Substitutions in a nanobody against a Microbacteriaceae oxidoreductase

Target, an oxidoreductase FAD/NAD(P)-binding domain-containing protein: MQLIAGGSGVVPLLAMARARAVADSAAPFRLLCSTRSPDDAMYADEISRLPPAAFTVSWVYTRQPPPGWPRTAGRVTDAELAQLCWPPAERPAVFVCGPTSFVEAVADALVRIGHEPARIRTERFGGSS

Starting nanobody (VHH): QVQLVESGGGLVQTGGSLRLSCAASGRTFFLQVVGWFRQAPGKEREFVSSILLVTDGTFYANSVKGRFTISRDNAKNTVYLQMNSLKAEDTAVYYCAARNSDYPPFDKEEYYDYWGQGTQVTVSS

The site centred on the target strand around T56 to W59 and its neighbouring helices and loops. The binder's CDR3 hydrogen-bonded along that strand, CDR1 lay by target P28, R30 and W86, and CDR2 covered target G68 to R71, Q83 and L84. The structures were modelled, so every binding effect here is a prediction rather than a measurement. Numbering runs sequentially along each chain, without an antibody scheme. Each step was built on the baseline, the best design up to that point.

Step 1. The binder received Y to F at position 103 and D to H at position 113. Y103 had touched target A41, A44 and W59, and D113 target P52. With both in place, the target was predicted to be engaged better than by the starting design. F103 kept its partners and added target P38, H113 stayed on P52, and binder Q32 and N100 gained hydrogen bonds to target T56. Dropping the hydroxyl may have suited this nonpolar patch, though neither substitution was isolated. Both entered the baseline.

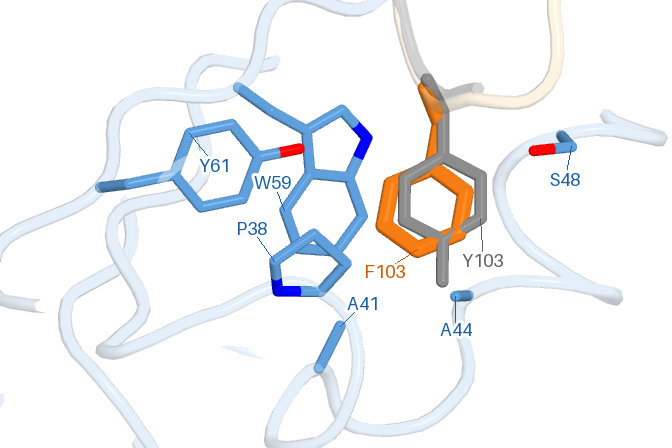
Binder Y to F at position 103 near target P38, A41, A44 and W59, with the old side chain gray, the new one orange and target residues blue. Only one of the repeated predictions is pictured each time, with dashes for its possible hydrogen bonds; only those that persist from model to model count as bonds in the text.

Step 2. F to Y at position 29 was paired with G to A at position 57. Binder F29 had lain against target P28 and W86, its backbone bonded to R30, while G57 grazed target P70. The pair was predicted to impair binding and was dropped. A57 rested on P70, but Y29 kept only W86, and binder L52 lost P70. Those losses may have outweighed the added methyl contact.

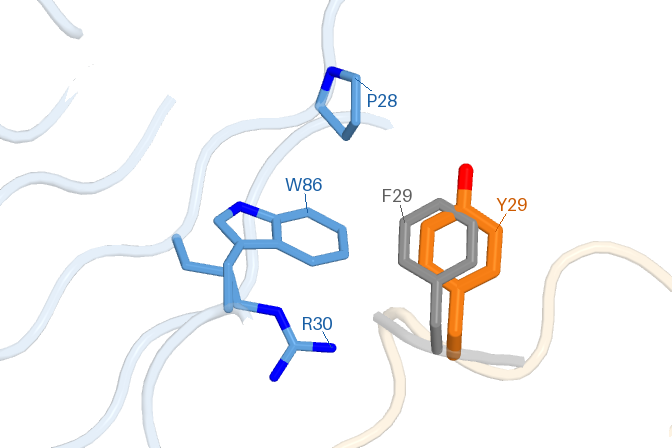
Binder F to Y at position 29, beside target P28, R30 and W86.

Step 3. The substitutions were S to Y at position 101 and D to E at position 102. Binder S101 had brushed target S48, V57 and W59; D102 had hydrogen-bonded to the V57 and W59 backbones and touched target S58 and W69. The target was expected to find this variant a far looser partner, and the baseline stood. No reliable bound arrangement emerged, perhaps because the larger side chains crowded the strand.

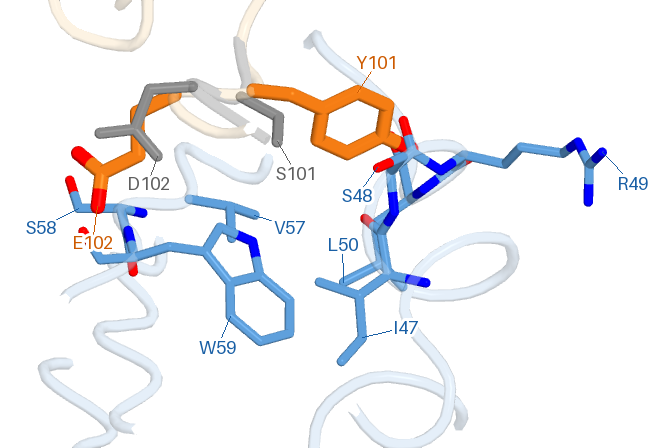
Binder S to Y at position 101 and D to E at position 102, laid onto the earlier pose near target S48, V57 and W59.

Step 4. S to E at position 101 came with F to L at position 103. Binder S101 had sat lightly by target S48, V57 and W59, and F103 against target P38, A41, A44 and W59. With these in place, modelled engagement was far worse than for the baseline, which was kept. The binder could not be placed with confidence; burying a charge or losing the ring could each explain that.

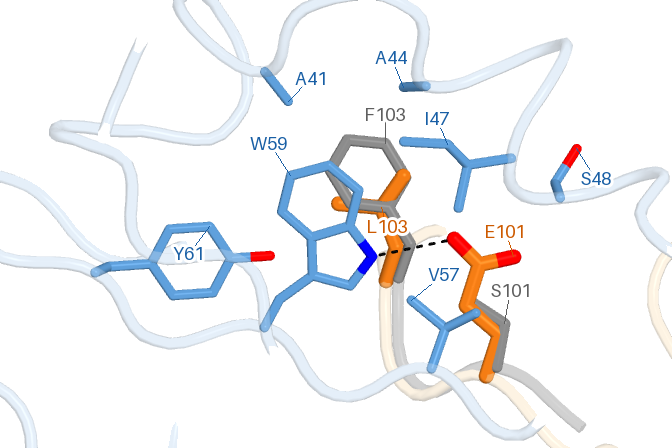
Binder S to E at position 101 and F to L at position 103, with target A44, S48 and W59.

Step 5. This step combined N to D at position 100 with Y to P at position 114. Both binder residues had touched target P52, and N100 had hydrogen-bonded along target F55, T56 and V57. The combination was computed to impair binding severely and was discarded. Its placement was uncertain. Aspartate cannot replace the amide as a donor to a backbone carbonyl, and proline may have distorted the base of CDR3.

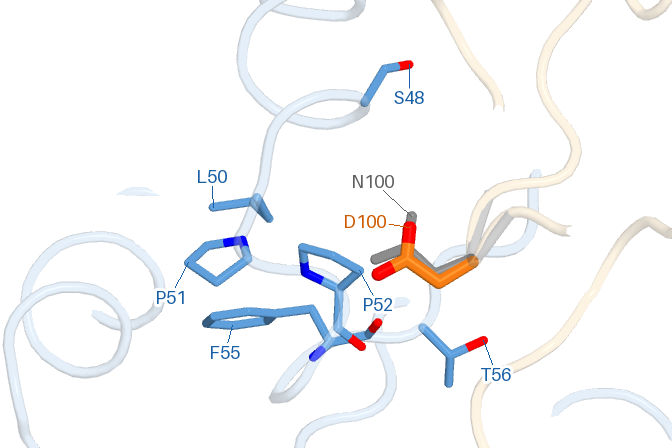
Binder N to D at position 100, laid onto the earlier pose by target P52, F55 and T56.

Step 6. N to L at position 100 accompanied F to V at position 106. Binder N100 had bonded to the target strand, and F106 had leaned on target W69. The prediction was for a much looser partner, so neither was kept. No dependable complex formed in the model. Leucine lacks the hydrogen-bonding amide and valine the ring's reach, and either loss could have mattered.

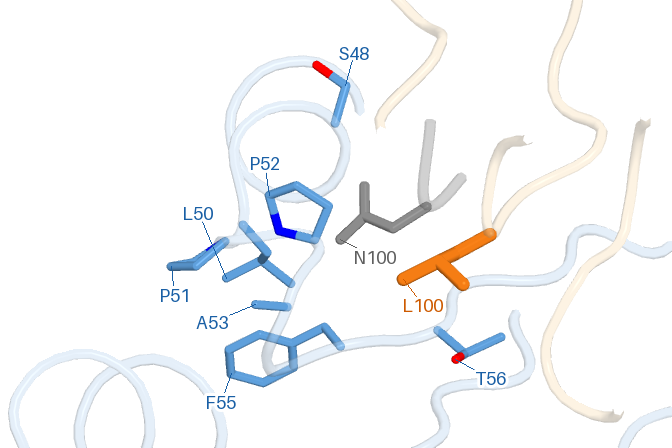
Binder N to L at position 100, near target P52, F55 and T56.

Step 7. F to A at position 103 was made alone, where the binder's ring had met target P38, A41, A44 and W59. With alanine there, the target was predicted to be engaged far worse, and F103 stayed. The variant had no convincing bound position. This isolated result suggested that filling the nonpolar patch was central to the interface.

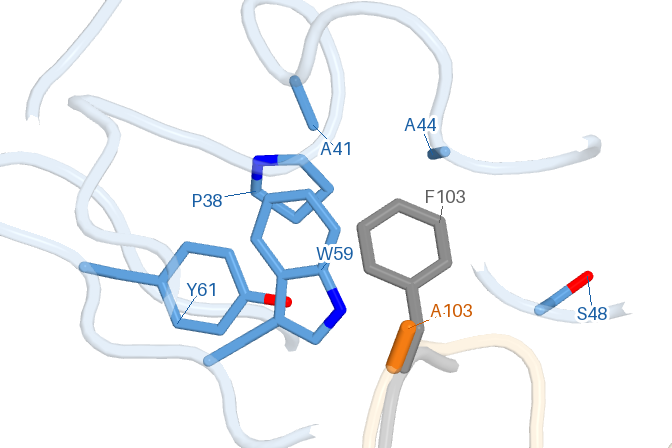
Binder F to A at position 103, among target P38, A41, A44 and W59.

Step 8. The binder took R to L at position 27 and G to M at position 57. R27 had hydrogen-bonded to the target backbone at A26 and A53, and G57 had skimmed target P70. Together the substitutions were expected to weaken binding and were set aside. L27 only grazed A53. M57 spread over target G68 to P70, but binder L52, T55 and F59 each lost contact with part of that loop. Lost hydrogen bonds or displaced neighbours may have been the cost.

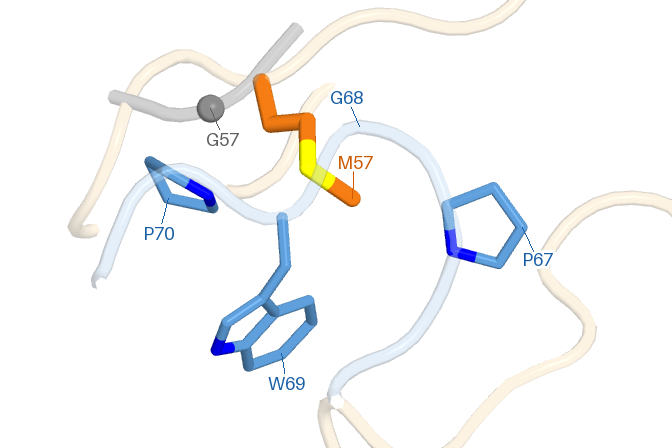
Binder G to M at position 57, beside target G68, W69 and P70.

Step 9. T to Y at position 55 changed a binder residue resting on target P70 and R71. The target was expected to find it an essentially unchanged partner, and the baseline remained. Y55 touched the same residues, while binder F29 lost target P28. The larger side chain apparently found no useful new surface.

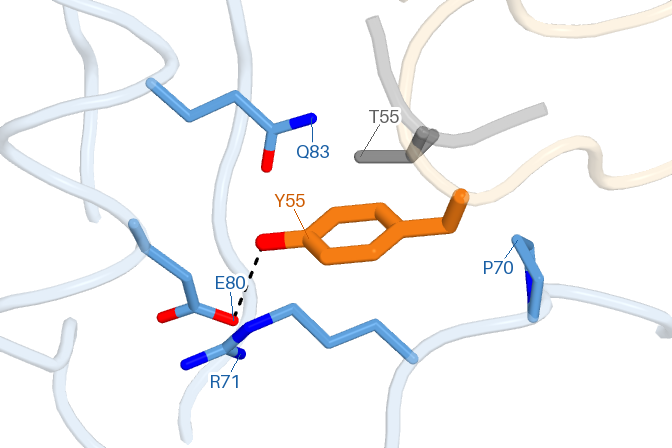
Binder T to Y at position 55, with target P70, R71, E80 and Q83.

Step 10. F to H at position 59 was joined by F to I at position 103. Binder F59 had covered target G68, and F103 the patch beside target W59. With both in place, computed engagement fell far below the baseline, and neither was retained. No trustworthy pose was obtained. Ring loss at 103 was a plausible cause given step 7, although histidine may have contributed.

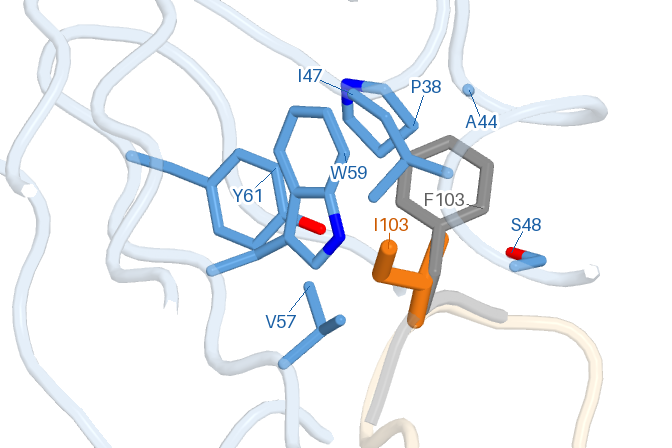
Binder F to I at position 103, laid onto the earlier pose near target P38, A44 and W59.

Step 11. The substitutions were S to V at position 101 and F to I at position 106. Binder S101 had just reached target S48, V57 and W59, and F106 had contacted target W69. The two changes were predicted to impair binding and were dropped. V101 settled against S48 and V57, but I106 held no steady contact and binder T55 lost target P70 and R71. Although binder F59 gained W69, the hold on that loop may have loosened.

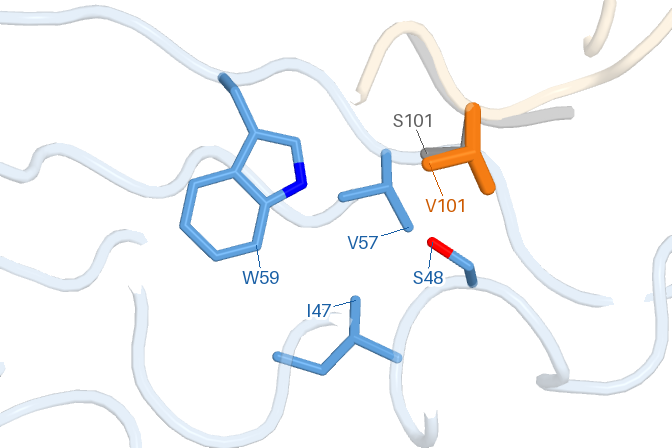
Binder S to V at position 101, near target S48, V57 and W59.

Step 12. F to M at position 59 replaced the binder ring lying on target G68. The variant was predicted to be a looser partner, so F59 stayed. M59 made no lasting target contact. A flat ring probably suited the exposed backbone at glycine better than a flexible chain did.

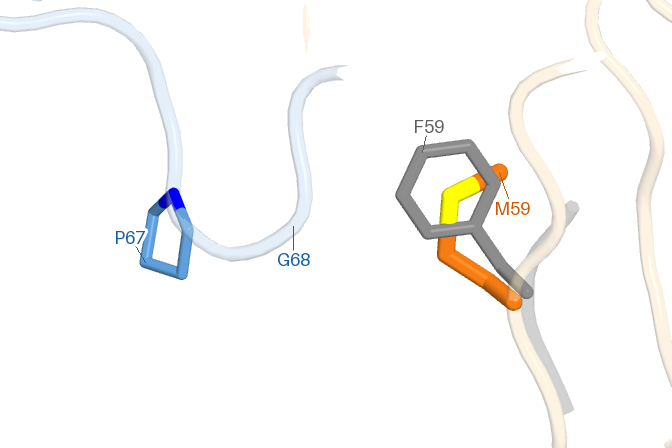
Binder F to M at position 59, beside target P67 and G68.

Step 13. N to K at position 100 was combined with F to Y at position 103. Binder N100 had bonded along target F55 to V57, and F103 had touched target P38, A41, A44 and W59. With this pair, the target was engaged far worse in the prediction, and the baseline held. The complex could not be modelled reliably. Since the starting design had accommodated Y103, the long, charged lysine was the likelier cause.

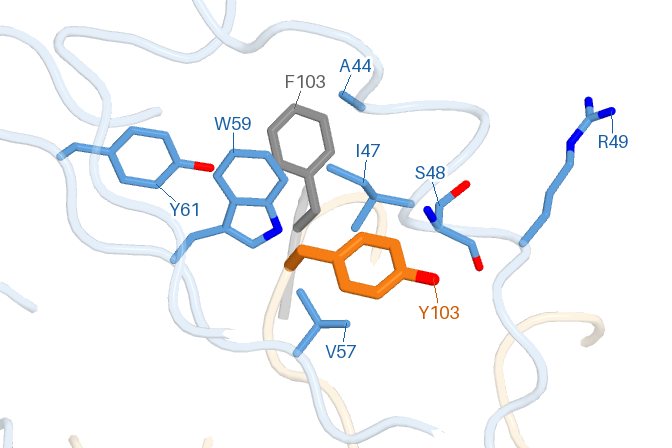
Binder F to Y at position 103, with target A44, I47 and W59.

Step 14. T to F at position 55 was made alone, at the binder's contact with target P70 and R71. It was predicted to improve binding and joined the baseline. The new ring kept both partners and added target W69 and L84. Elsewhere, binder N100 gained a hydrogen bond to the target P52 backbone, and P104 lost target P38. The ring seemed to bridge loop and helix through nonpolar contact, a placement that tyrosine's hydroxyl may have discouraged in step 9.

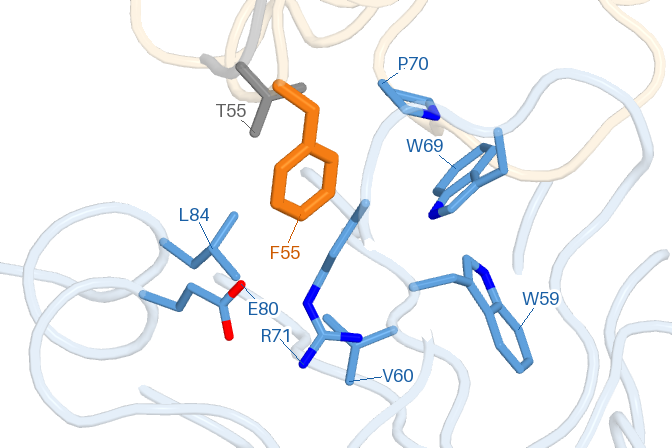
Binder T to F at position 55, among target W69, P70, R71 and L84.

Step 15. F to S at position 29 came with S to N at position 101. Binder F29 had touched target W86 and bonded through its backbone to R30; S101 had grazed target S48, V57 and W59. The target was expected to find this a tighter partner, and both were carried forward. S29 kept the backbone bond, while N101 hydrogen-bonded to S48 and W59 and lay against V57. The amide plausibly satisfied polar groups that serine scarcely reached, but its share of the gain was not isolated.

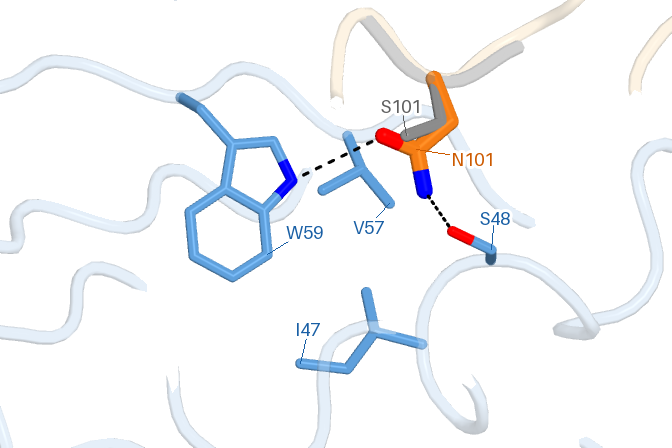
Binder S to N at position 101, near target S48, V57 and W59.

Step 16. The binder received D to E at position 102 and Y to F at position 114. D102 had bonded to the target V57 and W59 backbones and touched S58 and W69; Y114 had met target P52. With both in place, predicted engagement was far worse than for the baseline, which stood. F114 kept P52, whereas E102 lost the backbone pairing with V57 while retaining its other contacts. The extra methylene may have pushed CDR3 off the strand, though it was not tested alone.

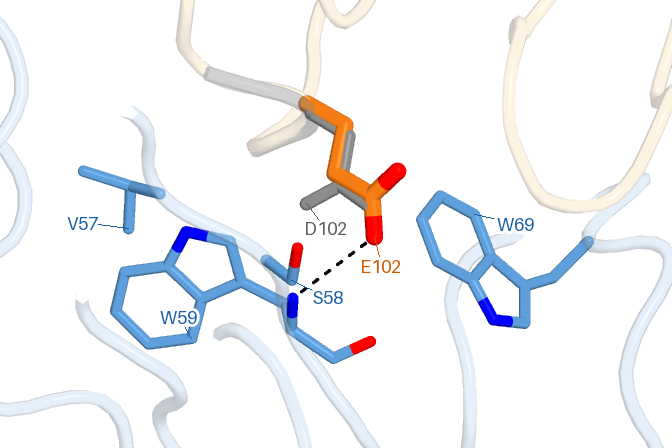
Binder D to E at position 102, with target V57, S58, W59 and W69.

Step 17. N to L at position 101 was paired with Y to R at position 114. Binder N101 had hydrogen-bonded to target S48 and W59, and Y114 had rested on target P52. The pair was computed to impair binding greatly and was rejected. No clear binding mode emerged. Leucine could not supply those hydrogen bonds, and arginine may have fitted poorly against the proline.

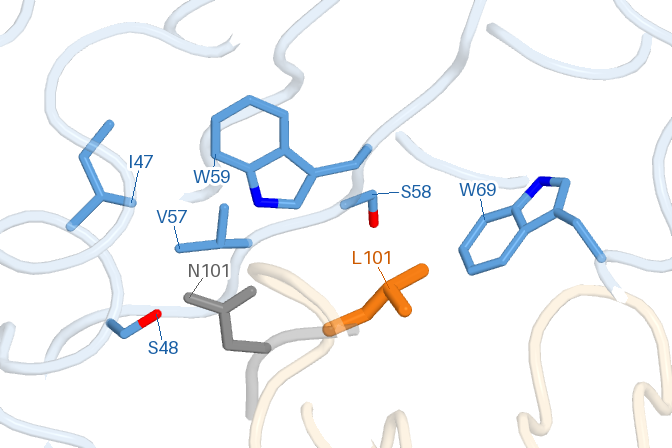
Binder N to L at position 101, laid onto the earlier pose by target S48, V57 and W59.

Step 18. D to S at position 102 accompanied F to L at position 106. Binder D102 had bonded to target V57 and W59 and touched S58, and both old residues had contacted target W69. The variant was predicted to be about as tight a partner as the baseline, which was retained. S102 preserved the hydrogen bonds without the packing, and L106 only brushed W69. Strand pairing thus seemed to matter more than charge at 102.

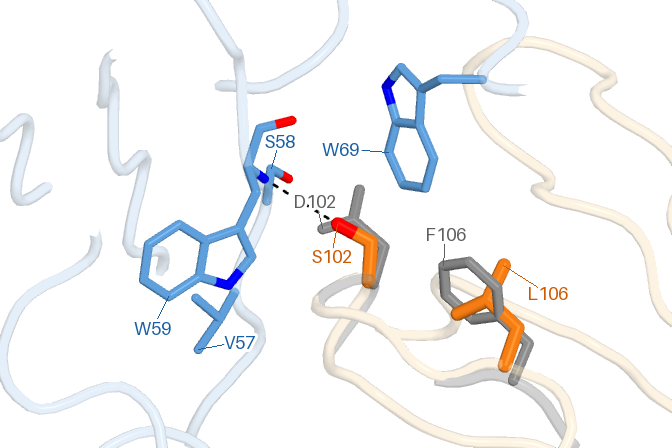
Binder D to S at position 102 and F to L at position 106, with target V57, S58, W59 and W69.

The best design was the baseline from step 15, predicted to bind far better than the start. It carried S29, F55, N101, F103 and H113: QVQLVESGGGLVQTGGSLRLSCAASGRTSFLQVVGWFRQAPGKEREFVSSILLVFDGTFYANSVKGRFTISRDNAKNTVYLQMNSLKAEDTAVYYCAARNNDFPPFDKEEYYHYWGQGTQVTVSS

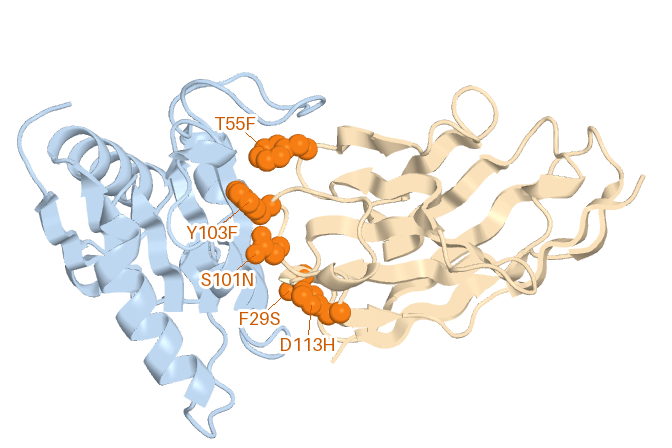
The final complex, with the target pale blue, the binder pale orange and side chains differing from the start as orange spheres.

The predictions favoured a binder whose CDR3 paired with the target strand through short polar residues. That meant asparagine at 100 for the target backbone, asparagine at 101 for target S48 and W59, and aspartate or serine at 102 for target V57 and W59. Around this core they favoured binder phenylalanines: at 103 on target P38, A41, A44 and W59, at 55 between the target W69 loop and L84, and at 59 over target G68. The rings at binder 29 and 106 appeared more replaceable.

The predictions argued against removing the rings at binder 103 or 59. On the weaker evidence of paired substitutions, they also disfavoured replacing N100, lengthening 102 to glutamate, putting nonpolar, aromatic or acidic side chains at 101, and enlarging binder G57.